# Substitutions in a minibinder against a bacterial GNAT family N-acetyltransferase

The target, a GNAT family N-acetyltransferase: MIRRLKQSDVDKLEIMLKKISAFSEKEVEVAMELINITAFNTDQTDYNIFVYEDEGKIIGYHCTGKRPLTDAVYDLYWIVADPSAGKKGIGKNLIEHAEKFVKDSKGRWLLAETSSKESYAATRNFYLRNKYSIVSQINDFYSFGDNLLVFGKYFNNKNN

The starting binder, 88 residues long: MRKEHREHRGLAVDIEAEGGNVDVVVTSLDGKVSDEVGQKIAAEVKVHMEQTLARIAEFPSNPNADGYFMDKLAMKVQKAIDRLLDAL

Co-folded model of the target and the binder:
């Protein structure tokens, strides 16, 4: 079941994130900064976190936020699936849930930034398999040959 | 080189960052905001961008961290504009 973040999830999310070997200590720290803001700052409306709970275990989450100074553009900041959960389709379930949330919030775009370098190939393939398109590219953004790629999905809310 | 452009409440904020240097220009698109107020906004935005770049430097070529920090910068730009214009 994918549901909104609860304050009691924070420690469980940190444990899950620390088990993911691809994340450095600093990357976990940044992810937890956003989780703590969302869980404990009751006045904030900038971030939306949903947790994938399966049989009492947290096996993933996603975080979105409306892009500042736009009327309807949303950014996907994190989408994380626990690789040790022994369950397939966690990432697909998470991104489909994020899309429904953004669509229900009257969002026009859901955007995800990634890199063109080889270590991000799996991330790019994940977005492509889920019907995202490259909507912007800035060559040599991070370094020579390492481009910023923006993947996006458009929601036509005019027909709702 | 990073270039950012934001527009809010009749102001354009242009940020350029290269080689540790951050330059910020605030332009009143309708002429209703004085050069003095624009310079105060630019000074605050410069500090925010410097802090943002320091955090991004800890995560080279990490789009998740970069995107999150740049959206936080945009929030701080919006808030600086609102606070300084509301004080007029």
């Amino acid at each position: 079941m994918i549901r909104r973040l609860k304050q009691s999830d924070v420690d469980k999310l940190e444990i899950m994130l620390k088990k993911i070997s691809a994340f450095s200590e600093k990357e976990v720290e940044v992810a937890m900064e956003l989780i703590n803001i969302t869980a404990f700052n009751t006045d904030q409306t900038d971030y939306n976190i949903f947790v994938y709970e399966d049989e009492g275990k947290i096996i993933g989450y996603h975080c979105t936020g409306k892009r500042p100074l736009t009327d309807a553009v949303y950014d996907l900041y994190w989408i994380v699936a626990d690789p040790s959960a022994g369950k397939k389709g966690i990432g697909k379930n998470l991104i489909e849930h994020a899309e429904k949330f953004v669509k229900d919030s009257k969002g026009r775009w859901l955007l995800a930034e990634t890199s063109s370098k080889e270590s991000y190939a799996a991330t790019r393939n994940f977005y492509l398999r889920n019907k995202y398109s490259i909507v912007s590219q800035i060559n040599d953004f991070y370094s020579f040959g390492d481009n910023l790629l923006v993947f996006g999905k458009y929601f036509n809310n005019k027909n709702n | 080189m990073r270039k950012e452009h934001r527009e809010h409440r009749g102001l354009a904020v242009d940020i350029e960052a290269e080689g540790g240097n951050v330059d910020v220009v605030v332009t009143s698109l309708d002429g209703k905001v004085s050069d003095e107020v624009g310079q105060k906004i630019a000074a605050e935005v410069k500090v925010h961008m410097e802090q943002t770049l320091a955090r991004i430097a800890e995560f080279p070529s990490n789009p998740n961290a970069d995107g999150y920090f740049m959206d936080k910068l945009a929030m701080k730009v919006q808030k600086a504009i609102d606070r300084l214009l509301d004080a007029l």

The site on the target has a helical side (K26, E27, V30, E33, L34), a set of strand residues (D75, Y77, W78, E113 to S115), and loops carrying D46, Y47, P68, L69, Y120, F141 and Y142. The binder meets it mainly with helix 2 and the preceding loop, with further contacts from helix 1 and strand 1.

All structures and binding changes here are computational predictions, unconfirmed by measurement. Each design is compared with the parent sequence, meaning the best one up to that point.

## Y68W

The Y68W variant looks, in the prediction, like a far worse binder than the parent sequence. Y68, on binder helix 2, nestles among target V30, E33, L34, Y47 and W78 and hydrogen bonds to E33. The variant cannot be placed reliably, so its contacts are unknown. Tryptophan is bulkier and lacks the hydroxyl, which suggests that both fit and hydrogen bonding suffer. Y68 stays.

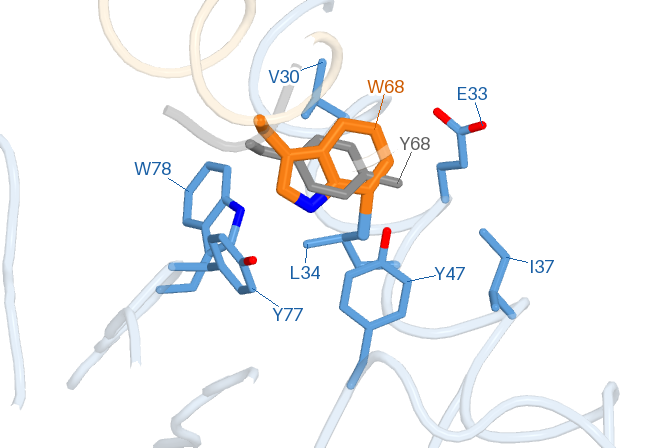
Y68W, with the old side chain in gray, the new one in orange, and target residues including V30, E33, Y47 and W78 in blue. Dashes in these pictures mark polar contacts in a single prediction; the description keeps to bonds found in a majority of the models.

## P63T+N64Y+G67K+D71L

The sequence containing P63T+N64Y+G67K+D71L is predicted to bind far more loosely. All four positions lie on helix 2. In the parent sequence, P63 rests against target E113 to S115, Y120 and Y142, while G67 only grazes the surface. Binder N64 and D71 hydrogen bond to target Y77, at its backbone and side chain respectively. No trustworthy complex emerges for the variant. Losing those bonds is a plausible cause, but no single substitution can be blamed, and the set is dropped.

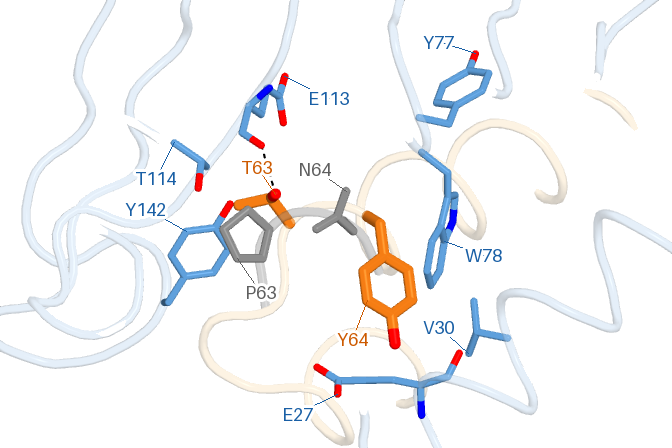
P63T and N64Y beside target Y77, W78, E113, T114 and Y142.

## S61G+N62S

With S61G+N62S in place, the binder is predicted to outperform the parent sequence. In the binder's loop, S61 lay against target K117 and Y142 and hydrogen bonded to D146, while binder N62 hydrogen bonded to target E27. Their smaller replacements only skim the target. Binder P63 also loses touch with target E113, and binder K72 loses its salt bridge to target E33.

These losses do not explain a gain, though a more flexible loop might settle with less strain. Both substitutions are carried forward.

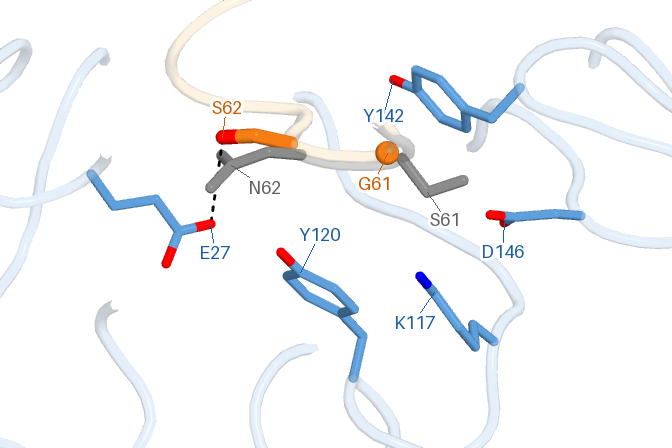
S61G and N62S near target E27, K117, Y120, Y142 and D146.

## H8N

H8N probably leaves the binder holding the target much less tightly, according to the model. H8, on binder strand 1, leans on target L69, and with asparagine there the binder has no dependable placement. A ring can cover a leucine in a way that a small polar amide presumably cannot. The substitution is not kept.

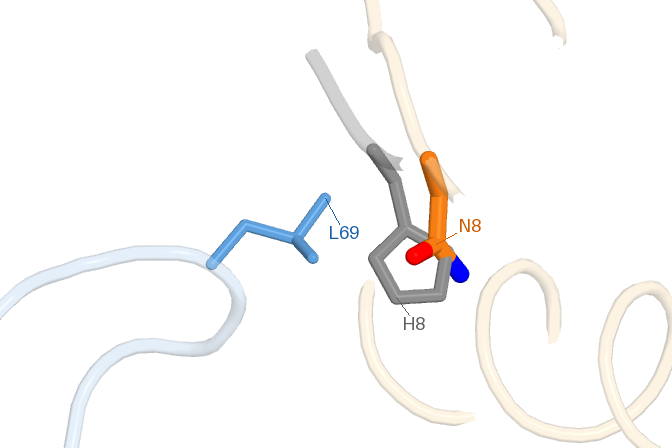
H8N next to target L69.

## F59V

Given F59V, the model expects greatly improved binding. In the parent sequence, loop residue F59 touches target K26 and V30, whereas valine touches K26 and E27. Binder S62 now settles against target E27, and binder Y68 reaches target Y77. One reading is that the compact side chain lets the loop and helix 2 seat better than the large ring allowed. V59 joins the parent sequence.

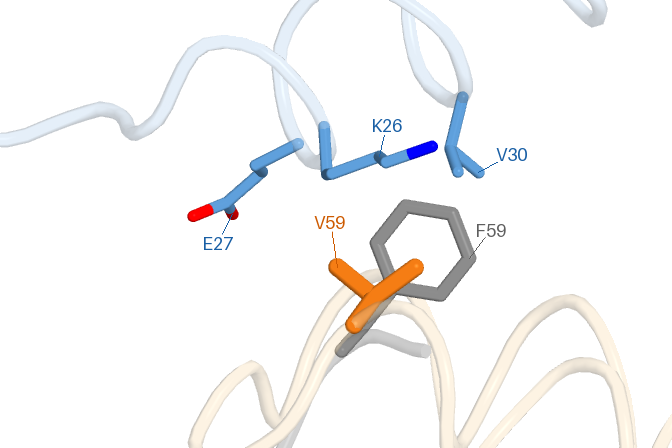
F59V beside target K26, E27 and V30.

## N64Y+D71Y+A74M+Q78E

The N64Y+D71Y+A74M+Q78E variant is computed to be a much weaker binder than the parent sequence. Along helix 2, it replaces both hydrogen bond partners of target Y77, enlarges the alanine facing target P68, and puts a charge beside target L69. Its position on the target is too uncertain to read contacts from. Crowding and lost hydrogen bonds are both reasonable suspects, and none of the four is kept.

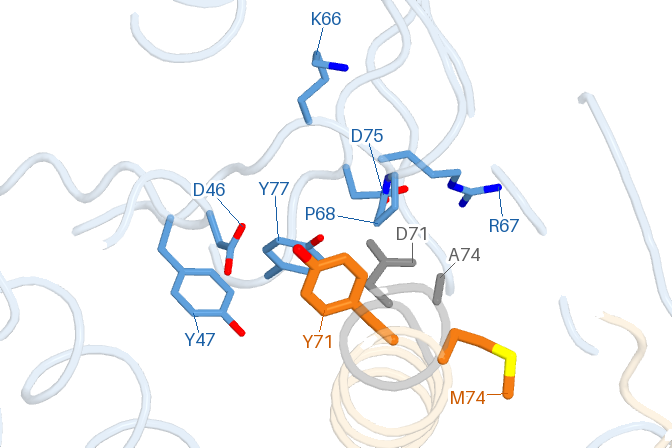
D71Y and A74M with target residues including D46, Y47, P68 and Y77.

## R6L+H8Y+G67R+Q78M

The R6L+H8Y+G67R+Q78M variant looks like a better binder than the parent sequence in the model. Binder L6 and Y8 on strand 1 and M78 on helix 2 all contact target L69, as their predecessors did, but offer that leucine more hydrophobic company.

On helix 2, arginine fills space that G67 left almost empty, lying along target D75 and Y77 and forming a salt bridge with target E113. It also meets the target's own R67, a like charge that the nearby acids may offset. Either region could supply the gain, and all four substitutions are carried forward.

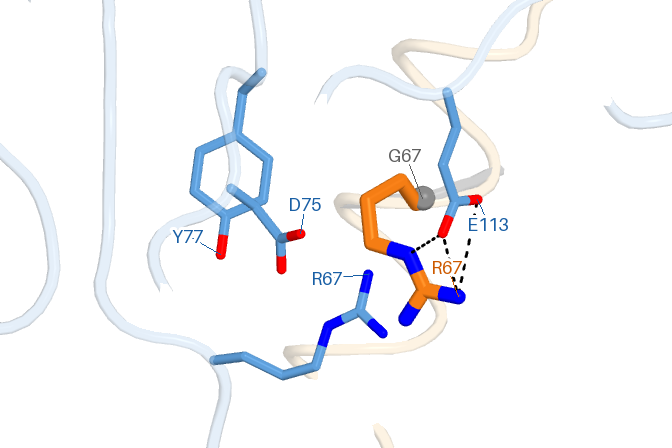
Binder substitution G67R among target R67, D75, Y77 and E113.

## A74I

The sequence containing A74I is predicted to bind about as tightly as before. A74, on binder helix 2, touches target P68, and isoleucine extends that contact to L69. There seems to be room for a larger hydrophobic group but little reward for it, so A74 stays.

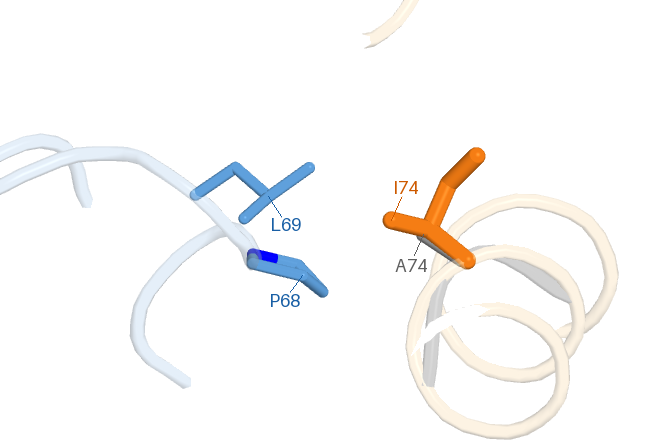
A74I beside target P68 and L69.

## E58L

With E58L in place, the modelled binder underperforms the parent sequence by a wide margin. E58, on helix 1, only brushes target K26 in the parent sequence, and leucine does the same. Yet the whole binder shifts: its P63 leaves target S115, its N64 loses the bond to the target Y77 backbone, and its Y68 leaves target W78.

The local contacts do not account for this, although the acid may help orient the binder through longer-range attraction to target K26. E58 is retained.

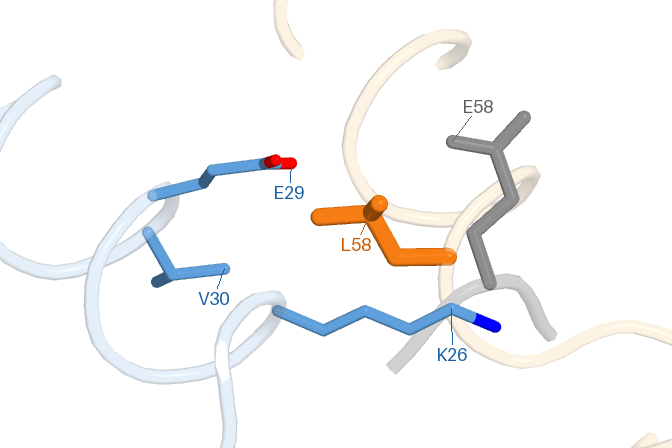
E58L near target K26, E29 and V30.

## G61S+M75R

G61S+M75R is expected to leave the binder holding the target about as tightly. In the current parent sequence, the backbone of loop residue G61 hydrogen bonds to target Y120, and serine preserves that. On helix 2, M75 lies against target D46 and P68. Arginine keeps both, adding a salt bridge to target D46 and hydrogen bonds to target Y47 and the K66 backbone.

New polar contacts must repay the cost of shedding water, and these may simply break even. The two substitutions could also offset each other. Neither is kept.

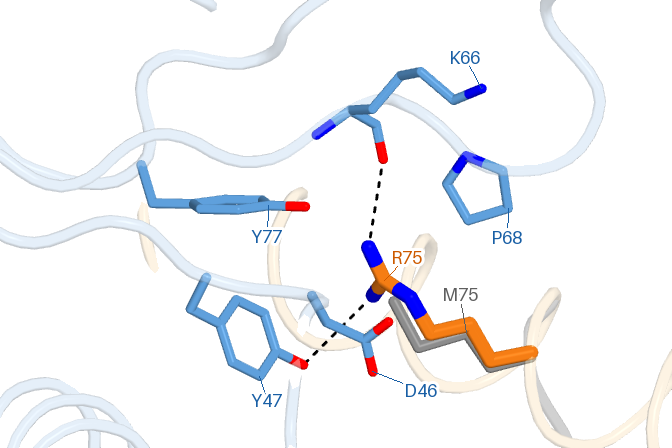
M75R with target D46, Y47, K66, P68 and Y77.

## E7M+R55N+A65L+R67E

Given E7M+R55N+A65L+R67E, the model expects sharply diminished binding. In the parent sequence, binder R55 on helix 1 pairs with target E33, and binder R67 with target E113. Binder E7 on strand 1 and A65 on helix 2 hardly reach the target.

The variant yields no convincing complex. It removes both arginines and would point an acid toward target D75 and E113, so electrostatics is a likely contributor, though crowding by binder L65 cannot be excluded. The set is dropped.

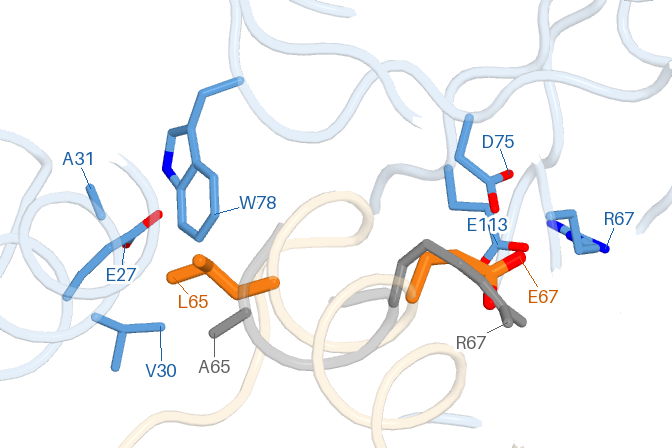
R67E and A65L, laid onto the earlier design's pose, near target V30, D75, W78 and E113.

## G61M

The G61M variant is essentially no different from the parent sequence in predicted binding. Methionine keeps the loop's backbone hydrogen bond to target Y120 and adds contact with target Y142. A backbone bond needs no particular side chain, which may explain the tolerance. G61 stays.

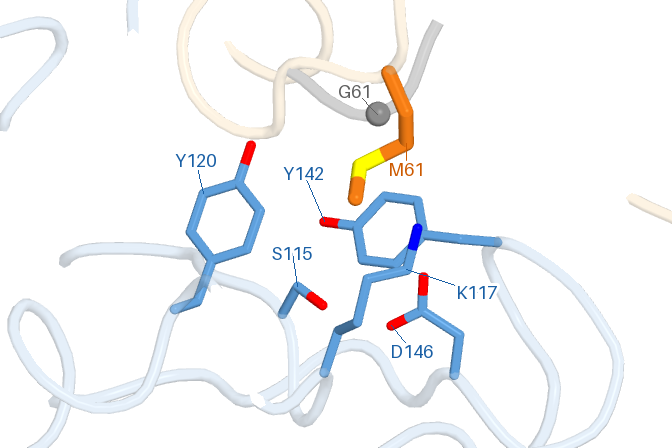
G61M near target K117, Y120, Y142 and D146.

## P63D+D71N

The P63D+D71N variant looks like a worse binder than the parent sequence in the prediction. P63, early in helix 2, fits against target T114, S115, Y120 and Y142. Aspartate hydrogen bonds to target T114, Y142 and the S115 backbone, but gives up Y120 and sits against the acidic E113.

Binder N71 keeps the bond to target Y77 and turns a like-charge approach to target D75 into a hydrogen bond. Meanwhile, binder N64 loses its bond to the target Y77 backbone. That loss, or burying a charge where proline sat, may outweigh the new bonds. Neither substitution is kept.

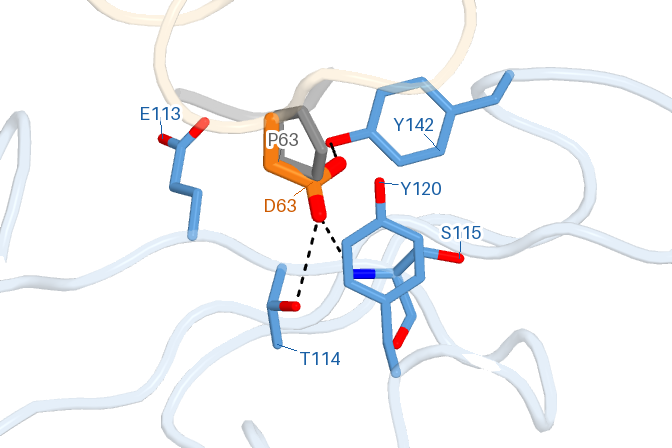
P63D among target E113, T114, S115, Y120 and Y142.

## E7F

The sequence containing E7F binds with roughly unchanged tightness in the model. Although its strand 1 neighbours both contact target L69, binder position 7 scarcely reaches it as either glutamate or phenylalanine. The ring apparently has nothing to cover, and E7 remains.

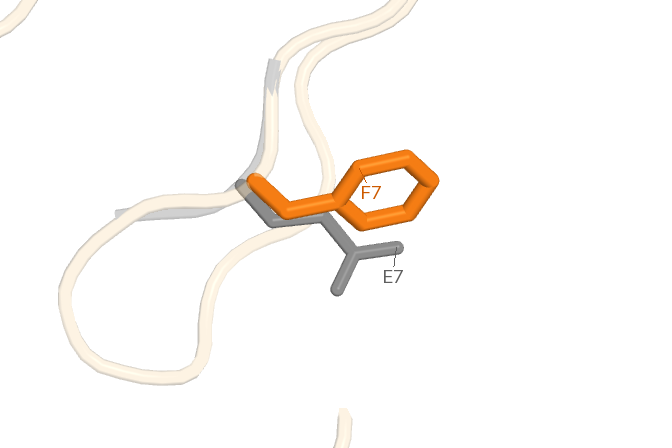
E7F, with no target residue close enough to be drawn.

## D71Y

With D71Y in place, the binder is predicted to underperform the parent sequence. Tyrosine still touches target P68 and Y77 and reaches D46 and Y47, but its hydrogen bond goes to D46 instead of Y77. Its helix 2 neighbours lose contacts too: binder R67 with target R67, binder Y68 with target Y77, and binder M75 with target D46. The large ring seems to gain its place at their expense, so D71 stays.

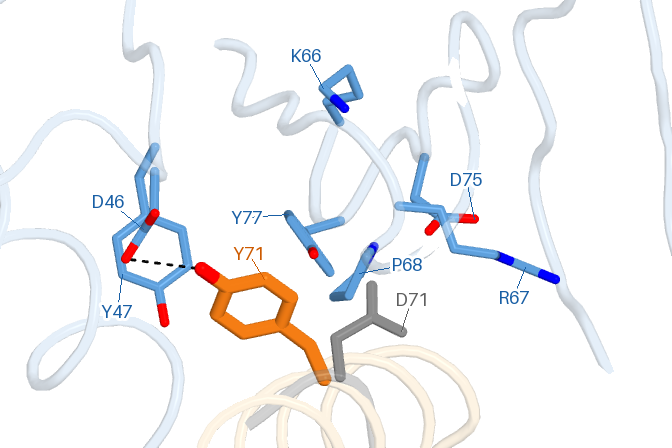
D71Y with target residues including D46, Y47, P68, D75 and Y77.

## R2L+Y8N+E58D+G61N

By the model's estimate, R2L+Y8N+E58D+G61N probably leaves the binder attached far less tightly. Strand 1 rearranges its contacts: position 2 moves from target F141 to L69, and binder M1 meets target L69 and T70, while binder L6 and N8 lose their hold on L69. Binder D58 forms a salt bridge with target K26, and binder N61 keeps the backbone bond to target Y120.

Further in, binder P63 and Y68 lose target S115 and W78 respectively. The earlier H8N result makes Y8N a suspect, but it is not isolated here. The set is dropped.

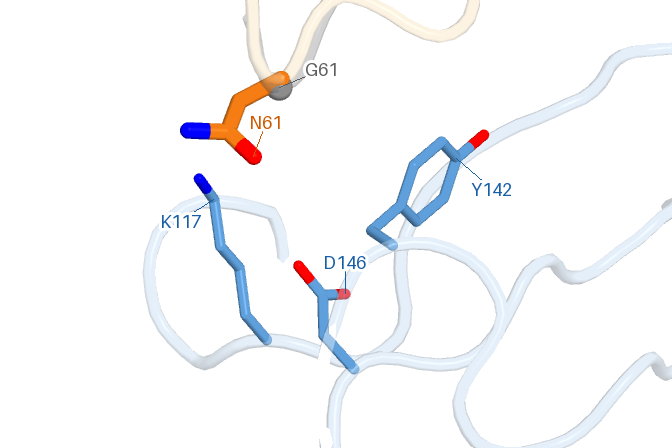
G61N near target K117, Y142 and D146.

## The resulting sequence

The best design overall carries R6L+H8Y+F59V+S61G+N62S+G67R+Q78M. It is predicted to bind far better than the start, with a confidently modelled interface.

Its sequence: MRKEHLEYRGLAVDIEAEGGNVDVVVTSLDGKVSDEVGQKIAAEVKVHMEQTLARIAEVPGSPNADRYFMDKLAMKVMKAIDRLLDAL

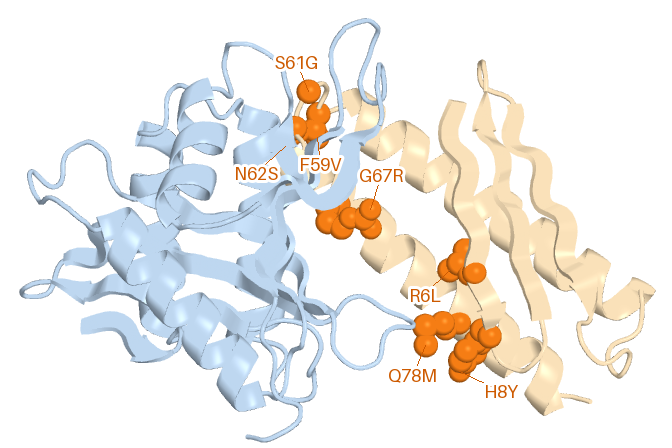
The whole final complex, with the target in pale blue, the binder in pale orange, and side chains that differ from the start as orange spheres.

## What this target wants from a binder

The predictions favor an interface built on binder helix 2. That means proline at 63 against target Y120 and Y142, small hydrogen bonding residues at 64 and 71 (asparagine and aspartate) for target Y77, and tyrosine at 68 between the target's helix and W78. Arginine at 67 suits target E113, though its support comes only from combined substitutions.

Around that core, they favor a ring at binder position 8, with L6 and M78 as compatible hydrophobic partners for target L69. Compact valine at 59 gives the clearest single gain. The favored binder also keeps R55 paired with target E33, E58 near target K26, and S62 hydrogen bonded to target E27. Binder positions 7, 61 and 74, and possibly 75, appear more forgiving.

The predictions argue against larger aromatics at binder positions 59, 68 and 71, asparagine at 8, leucine at 58, and combinations that replace P63, N64 or the salt-bridging arginines. Added contacts alone are a poor guide, especially when they come with losses around target Y77 and W78.